Engineer: The target is acylphosphatase from Phycisphaerae: MSSGKVRRSTSFHGRVQGVGFRATVQSIARMHRVSGWVRNEADGSVRCIAEGIGTDLDAFHDAILVRMDAFVTSYRSSESEASDEYRAFVIRD
The starting antibody Fv is: VH: EVQLQQSGAELVRPGASVKLSCTASGFTLLIGAMHWVKQRPEQGLEWIGRIEFYDGITEYDPSFQGKATITADTSSNTAYLELSSLTSEDTAVYYCTRKKIKQNGLRMYWGQGTSVTVSS VL: DIQMTQSPASLSASVGETVTITCRASGNINNELAWYQQKQGKSPQLLVYNANTLADGVPSRFSGSGSGTQYSLKINSLQPEDFGSYYCQHYPGGGLWTFGGGTKLEVK

Structure prediction before any mutation:
Amino acid sequence: MSSGKVRRSTSFHGRVQGVGFRATVQSIARMHRVSGWVRNEADGSVRCIAEGIGTDLDAFHDAILVRMDAFVTSYRSSESEASDEYRAFVIRD
Amino acid sequence: EVQLQQSGAELVRPGASVKLSCTASGFTLLIGAMHWVKQRPEQGLEWIGRIEFYDGITEYDPSFQGKATITADTSSNTAYLELSSLTSEDTAVYYCTRKKIKQNGLRMYWGQGTSVTVSS
Amino acid sequence: DIQMTQSPASLSASVGETVTITCRASGNINNELAWYQQKQGKSPQLLVYNANTLADGVPSRFSGSGSGTQYSLKINSLQPEDFGSYYCQHYPGGGLWTFGGGTKLEVK
Repeated sequence: MSSGKVRRSTSFHGRVQGVGFRATVQSIARMHRVSGWVRNEADGSVRCIAEGIGTDLDAFHDAILVRMDAFVTSYRSSESEASDEYRAFVIRD
Repeated sequence: EVQLQQSGAELVRPGASVKLSCTASGFTLLIGAMHWVKQRPEQGLEWIGRIEFYDGITEYDPSFQGKATITADTSSNTAYLELSSLTSEDTAVYYCTRKKIKQNGLRMYWGQGTSVTVSS
Repeated sequence: DIQMTQSPASLSASVGETVTITCRASGNINNELAWYQQKQGKSPQLLVYNANTLADGVPSRFSGSGSGTQYSLKINSLQPEDFGSYYCQHYPGGGLWTFGGGTKLEVK
């Protein structure tokens, strides 16, 4: 029960920087049971690390796309074991 | 598989209005937008506008302001294009289209087109 | 608003030839550009997005290139099924779509 958390790394591609993407992701994260961070990457993508139960992560991902679909052309996600190191969801530089 | 099915051909008189439909199959339309595109005979593609399914907000090309009205009914997975005050310039094929974002890419889905003929 | 100028408007070529279609934007569009193919009586089909990414199922003889304001679609070794119309499209995130005027590719 308590070890159902996973870590999901998602890279969002498209016109995703300079459009309020990170702020929108952080705002959405407040309404979901997820922790981690979102950051602009040097290649122009936005990277999001989120930890939570799989269904919470799916709902979080879908909520991001509902808000930001017009700016996204693709994404790439992968999962790994949750670290439990995050206490909130924050924007990183 | 997502498919877009458009309503049938329309033959209408100048000054009338027409409302075209585009129904998506292959589950929910909660993510993204539906776009409408006009193509006059032997002419290129013209973007009319879009409706975002999440909040119903529309955007139009300025040349279609006052001509086109885009609406949606998410419970039936259907988007609509209404054209008002029809003239011969409105004779065209009208397409609906949408983007679907996927792992590592995207796809574009297009309806089959609806022919509208405005004749006196 | 960004305007898209596509050239040539028409082009005659033979099977096996290589052709290039160009699209010029009135300002920097940051590779938010797609290419479509439309055969007579059919809906448009996506060939390329993000200026140079082939859509699923598109043959490798198609390629997109360019940046800034200048973009091209190249078709190597034309096949009979490649004749038809081609359109570039600017699709700014959150903004208005704009199509180029089109290029009709006809068999010589």

Analyst: Every structure and outcome here is a computed prediction, not a measurement.

Engineer: With binder chains H: and L: numbered sequentially and target residues unprefixed, would H:p.Asn104Asp hypothetically make binding worse or better?

Analyst: Neither, by prediction, so the starting design remains the current lead. This CDR-H3 residue keeps its backbone hydrogen bond to Tyr75 and gains packing and a salt bridge with Arg76. However, H:Ile31 loses its packing against Asp69, which may offset that.

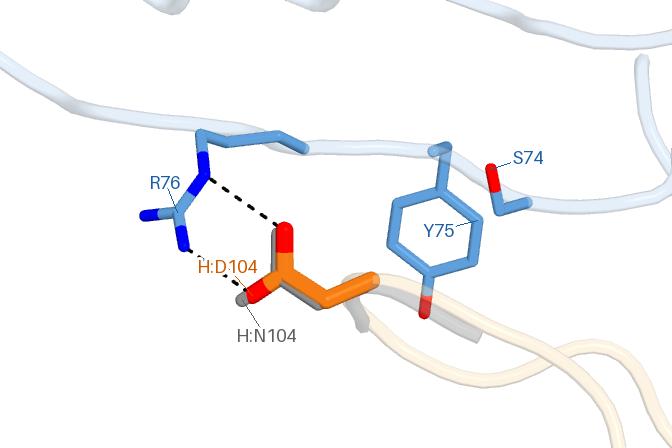
H:p.Asn104Asp near Tyr75 and Arg76, with the old side chain gray, the new orange and target residues blue. These views use one predicted model apiece and draw its polar contacts as dashes; a bond that most other predictions lack is treated as absent in the text.

Engineer: Is the design with H:p.Tyr54Gln, H:p.Gly105Ser and L:p.Gly93Tyr predicted to bind better?

Analyst: No, predicted far worse. Previously H:Tyr54 lay against Val66 and Arg67, H:Gly105 grazed Thr73 and Ser74, and the L:Gly93 backbone hydrogen-bonded to Arg15. No reliable pose emerges, so the cause is unclear.

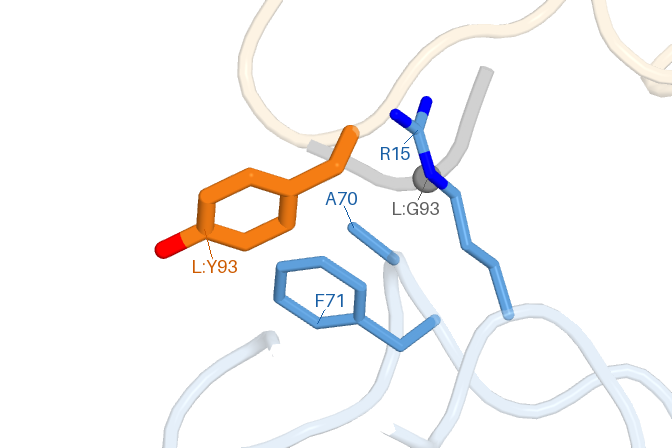
L:p.Gly93Tyr near Arg15, Ala70 and Phe71.

Engineer: Is binding better after H:p.Asn104Asp, H:p.Leu106Met, L:p.Gly93Pro and L:p.Gly94Leu, or not?

Analyst: Better, yes, as modelled, and this becomes the current lead. In CDR-L3, L:Pro93 trades a backbone hydrogen bond for packing against Arg15, Ala70 and Phe71, while L:Leu94 settles on Phe71. H:Met106 retains the Thr73 contact, and salt bridges join H:Asp104 to Arg76 and L:Glu32 to Arg15. Covering nonpolar surface that the glycines left open plausibly helps, though no substitution earns individual credit.

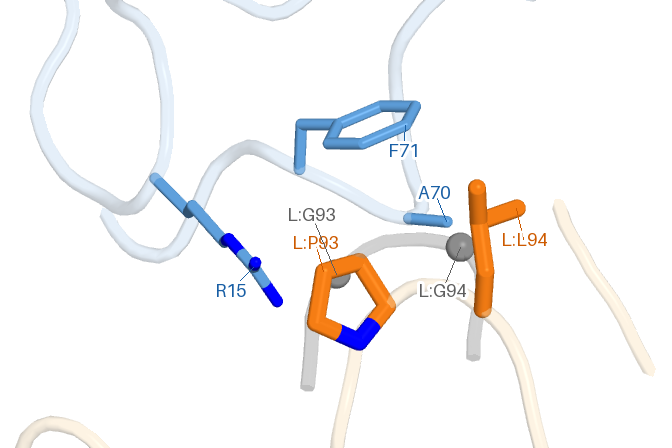
L:p.Gly93Pro and L:p.Gly94Leu near Arg15, Ala70 and Phe71.

Engineer: Would H:p.Ile31Ala, H:p.Tyr54Val and H:p.Lys99Met make binding worse or better?

Analyst: Far worse in prediction, with no dependable placement. The smaller side chains may sacrifice packing around Val66 on the target's helix, and methionine cannot reproduce lysine's hydrogen bonds to the backbone of Asp69, Ala70 and Val72.

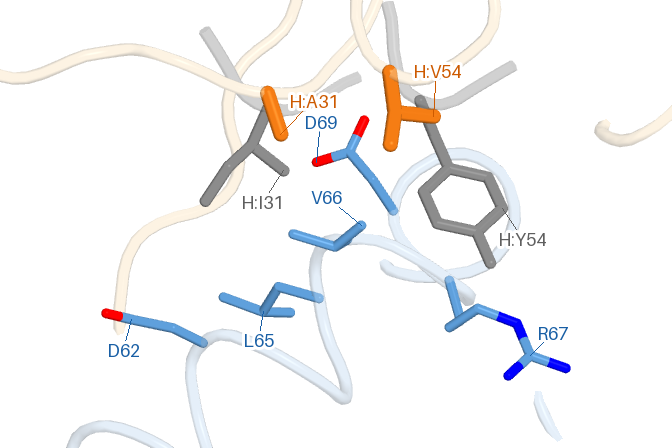
H:p.Ile31Ala and H:p.Tyr54Val, laid onto the earlier pose, near Leu65, Val66 and Arg67.

Engineer: Do H:p.Gly32Arg, H:p.Tyr54Asp, H:p.Asp104Phe and L:p.Glu32Val give a better predicted binder?

Analyst: No, predicted much worse, and the pose is uncertain. The acidic partners of Arg76 and Arg15 disappear, a charge replaces the ring against Val66, and a bulky arginine replaces glycine beside Asp69. Any could contribute.

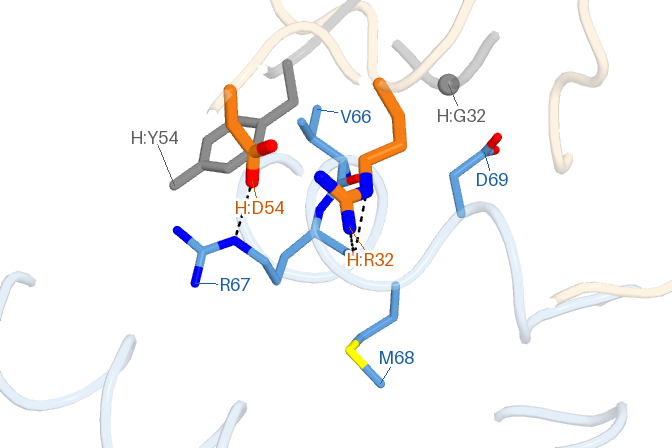
H:p.Gly32Arg and H:p.Tyr54Asp near Val66, Arg67 and Asp69.

Engineer: Is binding better after H:p.Thr28Asn, or not?

Analyst: Better, yes, by prediction, so it joins the current lead. In CDR-H1, threonine had no stable contact and asparagine only brushes Asp62, while H:Ile101 loses its packing against Thr73. These contacts hardly explain the gain.

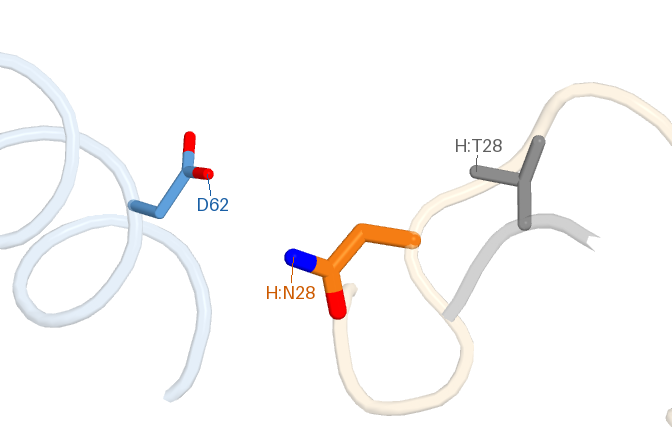
H:p.Thr28Asn near Asp62, with the old binder laid onto the new pose.

Engineer: Hypothetically, would H:p.Asn28Lys, H:p.Gly105Leu, H:p.Met106Leu and L:p.Pro93Phe weaken or strengthen binding?

Analyst: Weaken it greatly, as computed, leaving no trustworthy pose. H:Asn28 bordered Asp62 and H:Met106 rested on Thr73. Added bulk might crowd the strand beside H:Gly105, or the space L:Pro93 filled by Arg15 and Phe71.

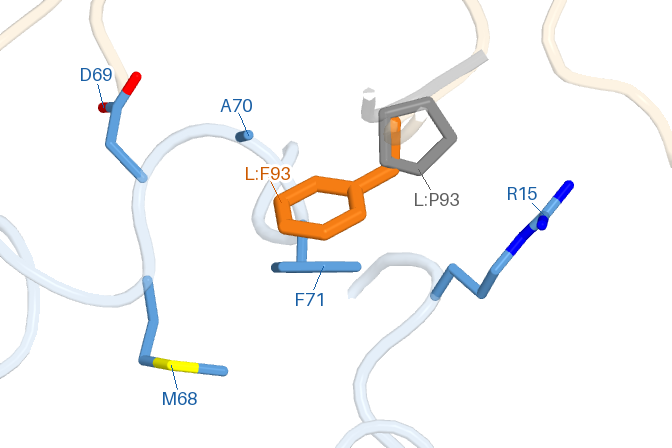
L:p.Pro93Phe, laid onto the earlier pose, near Arg15, Ala70 and Phe71.

Engineer: Is the design with H:p.Glu52Tyr, H:p.Ile101Val and H:p.Arg107Glu predicted to be better?

Analyst: Yes, predicted better, and it becomes the current lead. H:Tyr52 just reaches Ala70, where glutamate had no lasting contact. The shorter H:Val101 keeps Val72, Ser74 and Tyr75 but releases Asp69. Neither residue at H:107 steadily touches the target, and the source of the gain is unresolved.

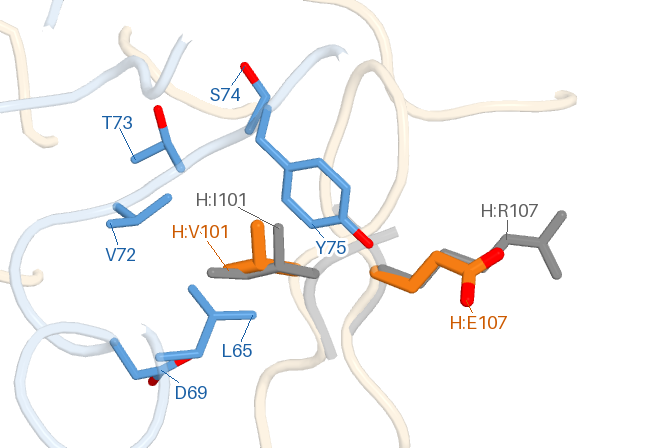
H:p.Ile101Val and H:p.Arg107Glu, shown with Asp69, Val72, Ser74 and Tyr75.

Engineer: Is binding better after L:p.Tyr91Phe, or not?

Analyst: Not better; it is predicted about unchanged, and the current lead stays. Removing this CDR-L3 hydroxyl loses only a glancing contact with Thr73, which apparently matters little.

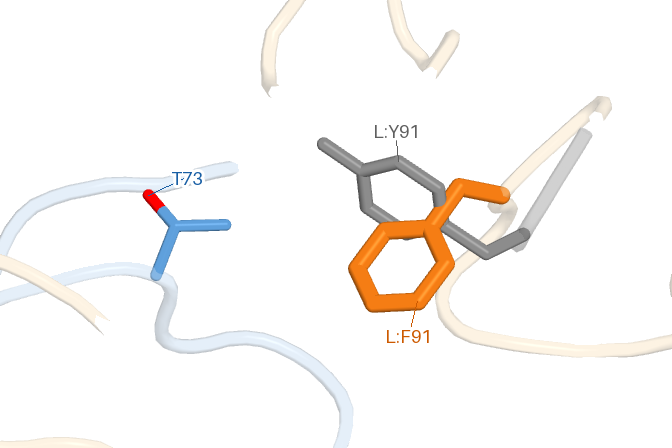
L:p.Tyr91Phe near Thr73.

Engineer: Would H:p.Gln103Leu, H:p.Gly105Asn and L:p.Pro93Val make binding worse or better?

Analyst: Far worse, as modelled, without a settled pose. Leucine cannot supply glutamine's hydrogen bond to the Ser77 backbone. Replacing the glycine beside Ser74 and the proline against Phe71 may also reshape both loops.

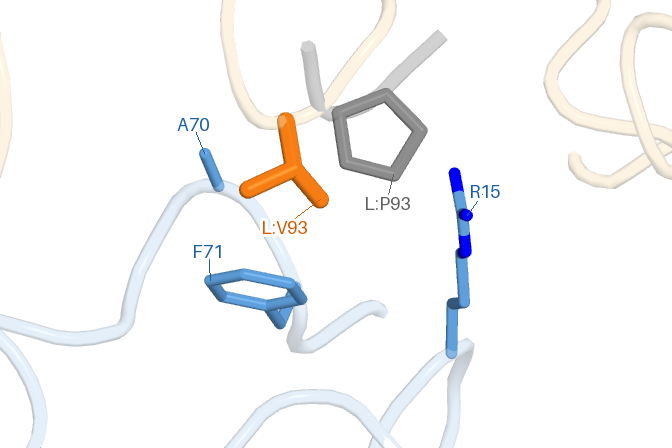
L:p.Pro93Val near Arg15, Ala70 and Phe71.

Engineer: Do H:p.Ile31His, H:p.Val101Asn and H:p.Asp104Ile give a better predicted binder?

Analyst: No, predicted far worse, and its placement is unreliable. Polar groups replace hydrophobic ones that lay against Leu65 and Val66, and against Val72 and Tyr75, while isoleucine cannot form the Arg76 salt bridge. Each is a plausible cost.

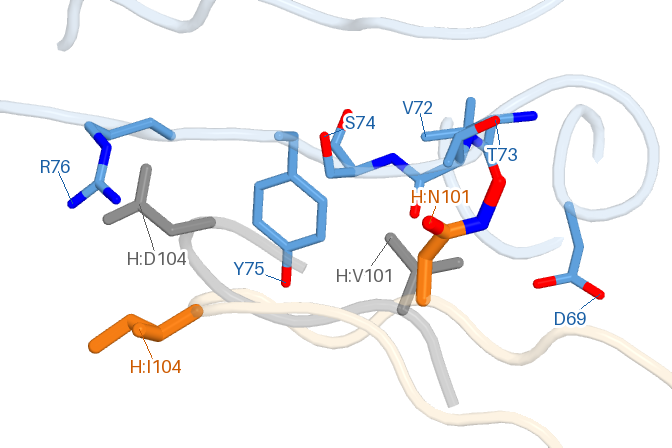
H:p.Val101Asn and H:p.Asp104Ile near Val72, Tyr75 and Arg76.

Engineer: Is binding better after L:p.Glu32Lys, or not?

Analyst: No, it is expected to be far worse. This CDR-L1 residue loses its salt bridge with Arg15 and hydrogen-bonds to Thr73 instead, while L:Tyr49 gains packing there. As a lone substitution, it suggests that Arg15 needs an opposite charge facing it.

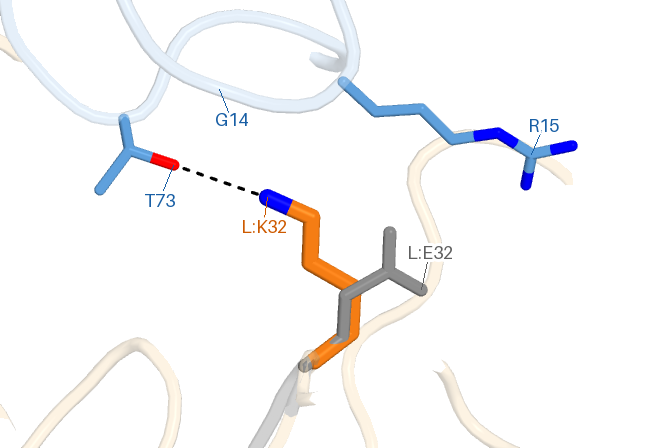
L:p.Glu32Lys near Arg15 and Thr73.

Engineer: Hypothetically, would H:p.Ile31Leu, H:p.Lys99Val and H:p.Met106Ser make binding worse or better?

Analyst: Much worse, by prediction. H:Ile31 spanned Asp62, Leu65, Val66 and Asp69, whereas the differently branched leucine keeps only Val66. H:Val99 loses lysine's backbone hydrogen bonds and Asp69 salt bridge, and H:Ser106 swaps Thr73 packing for a hydrogen bond to its backbone. H:Asn28 also loses the Asp62 hydrogen bond it makes in the current lead. Together these suggest a looser hold on the helix.

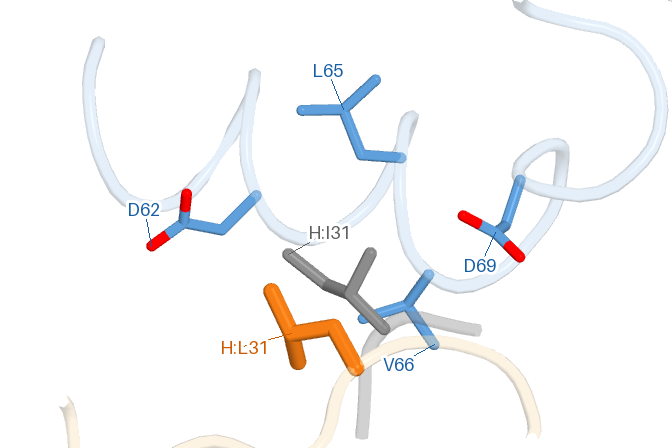
H:p.Ile31Leu near Asp62, Leu65, Val66 and Asp69.

Engineer: Is the design with H:p.Ile31Thr, H:p.Gly32Pro, H:p.Gly105Ile and L:p.Tyr49Trp predicted to be better?

Analyst: No, predicted far worse. H:Pro32 gains packing against Asp69, as does framework L:Trp49 against Thr73 and Ser74, but H:Thr31 and H:Ile105 make no stable contact. Polar links from H:Asn28 to Asp62 and L:Asn50 to Thr73 go, along with the H:Lys99 salt bridge. Those losses presumably outweigh the new packing.

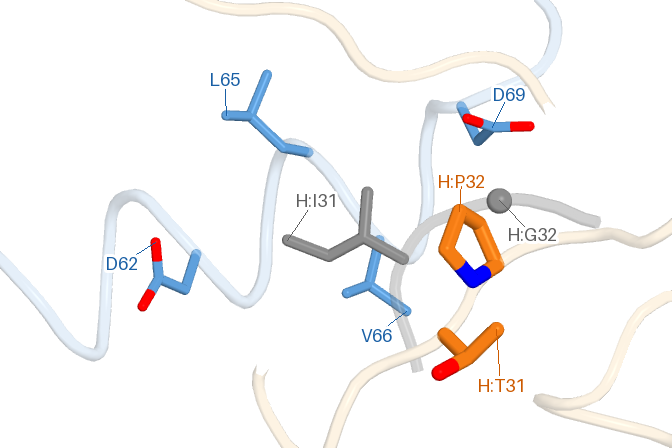
H:p.Ile31Thr and H:p.Gly32Pro near Asp62, Val66 and Asp69.

Engineer: Is binding better after H:p.Ile31Met, H:p.Gly32Lys, H:p.Val101Phe and H:p.Met106Lys, or not?

Analyst: No, it is computed to be far worse, with no convincing pose. Both CDR-H1 substitutions alter residues facing the helix, phenylalanine may overfill valine's place by Val72 and Tyr75, and a charge replaces methionine against Thr73. Their effects cannot be separated.

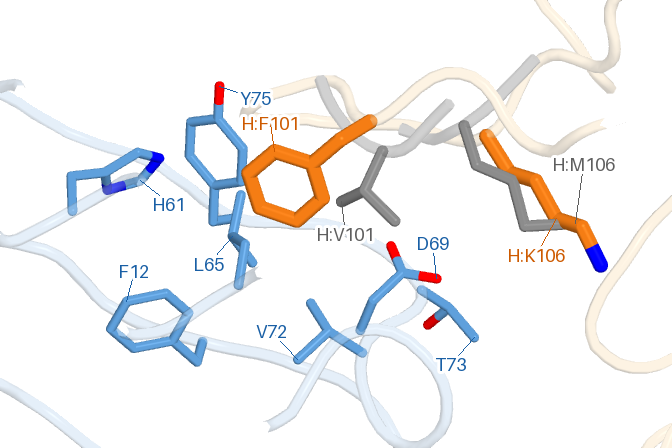
H:p.Val101Phe and H:p.Met106Lys, laid onto the earlier pose, near Val72, Thr73 and Tyr75.

Engineer: Would H:p.Val101Trp alone make binding worse or better?

Analyst: Far worse, as modelled. Tryptophan keeps valine's partners, adds Leu65 and Thr73, and hydrogen-bonds to Asp69. Yet H:Lys99 loses its bond to the Val72 backbone, and H:Met106 its Thr73 packing. The large ring seems to gain contacts by displacing its neighbours.

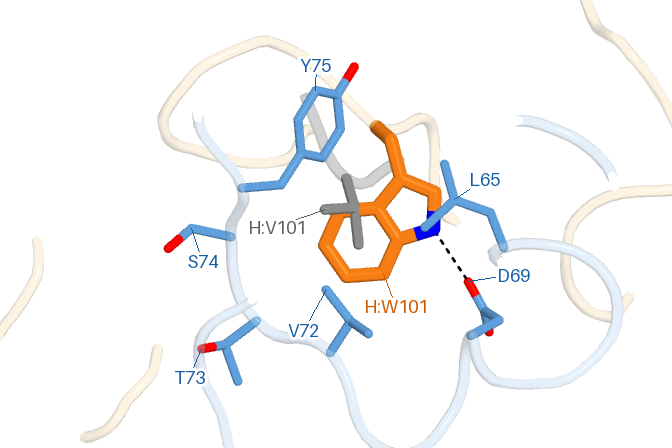
H:p.Val101Trp near Leu65, Asp69, Val72 and Tyr75.

Engineer: Do H:p.Val101Ile, H:p.Met106Leu, L:p.Pro93Gly and L:p.Leu94Tyr give a better predicted binder?

Analyst: No, predicted far worse. H:Ile101 adds Thr73 and L:Tyr94 retains Phe71, but H:Leu106 only skims Thr73 and L:Gly93 only Ala70. H:Lys99 loses its polar links to Asp69, and L:Asn50 its Thr73 hydrogen bond. Thinner packing may let the interface shift.

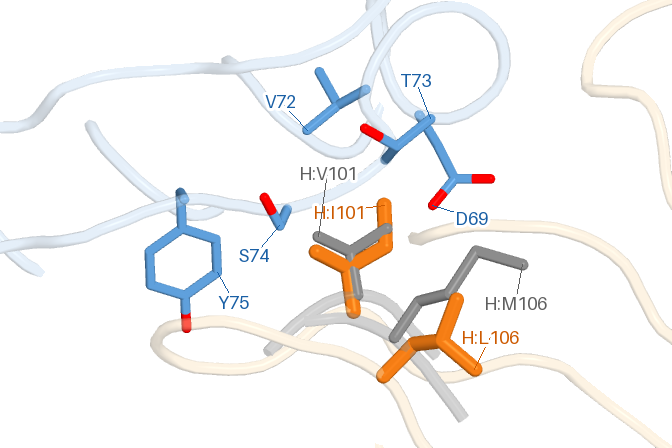
H:p.Val101Ile and H:p.Met106Leu near Val72, Thr73 and Tyr75.

Engineer: Which design is best overall?

Analyst: The current lead, predicted far better than the start. It carries H:p.Thr28Asn, H:p.Glu52Tyr, H:p.Ile101Val, H:p.Asn104Asp, H:p.Leu106Met, H:p.Arg107Glu, L:p.Gly93Pro and L:p.Gly94Leu, and its interface is confidently modelled. Its sequence is: VH: EVQLQQSGAELVRPGASVKLSCTASGFNLLIGAMHWVKQRPEQGLEWIGRIYFYDGITEYDPSFQGKATITADTSSNTAYLELSSLTSEDTAVYYCTRKKVKQDGMEMYWGQGTSVTVSS VL: DIQMTQSPASLSASVGETVTITCRASGNINNELAWYQQKQGKSPQLLVYNANTLADGVPSRFSGSGSGTQYSLKINSLQPEDFGSYYCQHYPPLGLWTFGGGTKLEVK

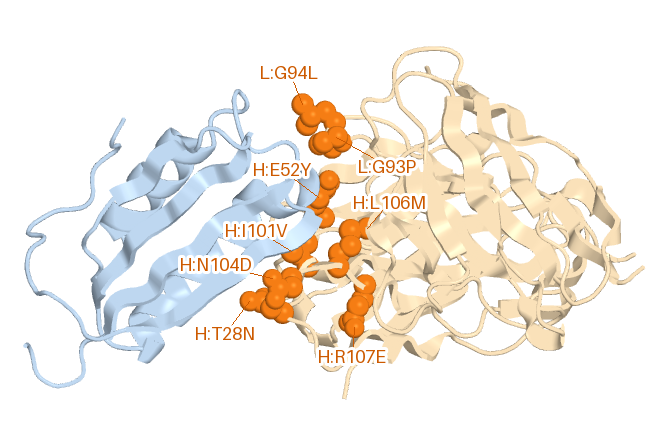
The final complex, with the target pale blue, the binder pale orange and side chains that differ from the start as orange spheres.

Engineer: What does this target want from a binder?

Analyst: Along the helix, the predictions favor hydrophobic packing from H:Ile31 and H:Tyr54, a polar H:Asn28 by Asp62, and a positive H:Lys99 reaching Asp69 and the Val72 backbone. Along the strand, they favor a small hydrophobic H:Val101, H:Met106 and L:Asn50 against Thr73, and hydrogen bonds to the target backbone from H:Gln103 and H:Asp104. Nonpolar L:Pro93 and L:Leu94 cover Phe71. Acids face the arginines, although the evidence is stronger for L:Glu32 with Arg15 than for H:Asp104 with Arg76, which changes little alone.

The predictions most clearly disfavor a positive charge at L:32 and a large ring at H:101. Designs replacing H:Ile31, H:Gly32, H:Tyr54, H:Lys99 or H:Gly105 also fare far worse, but always with other substitutions, so keeping those residues is a precaution.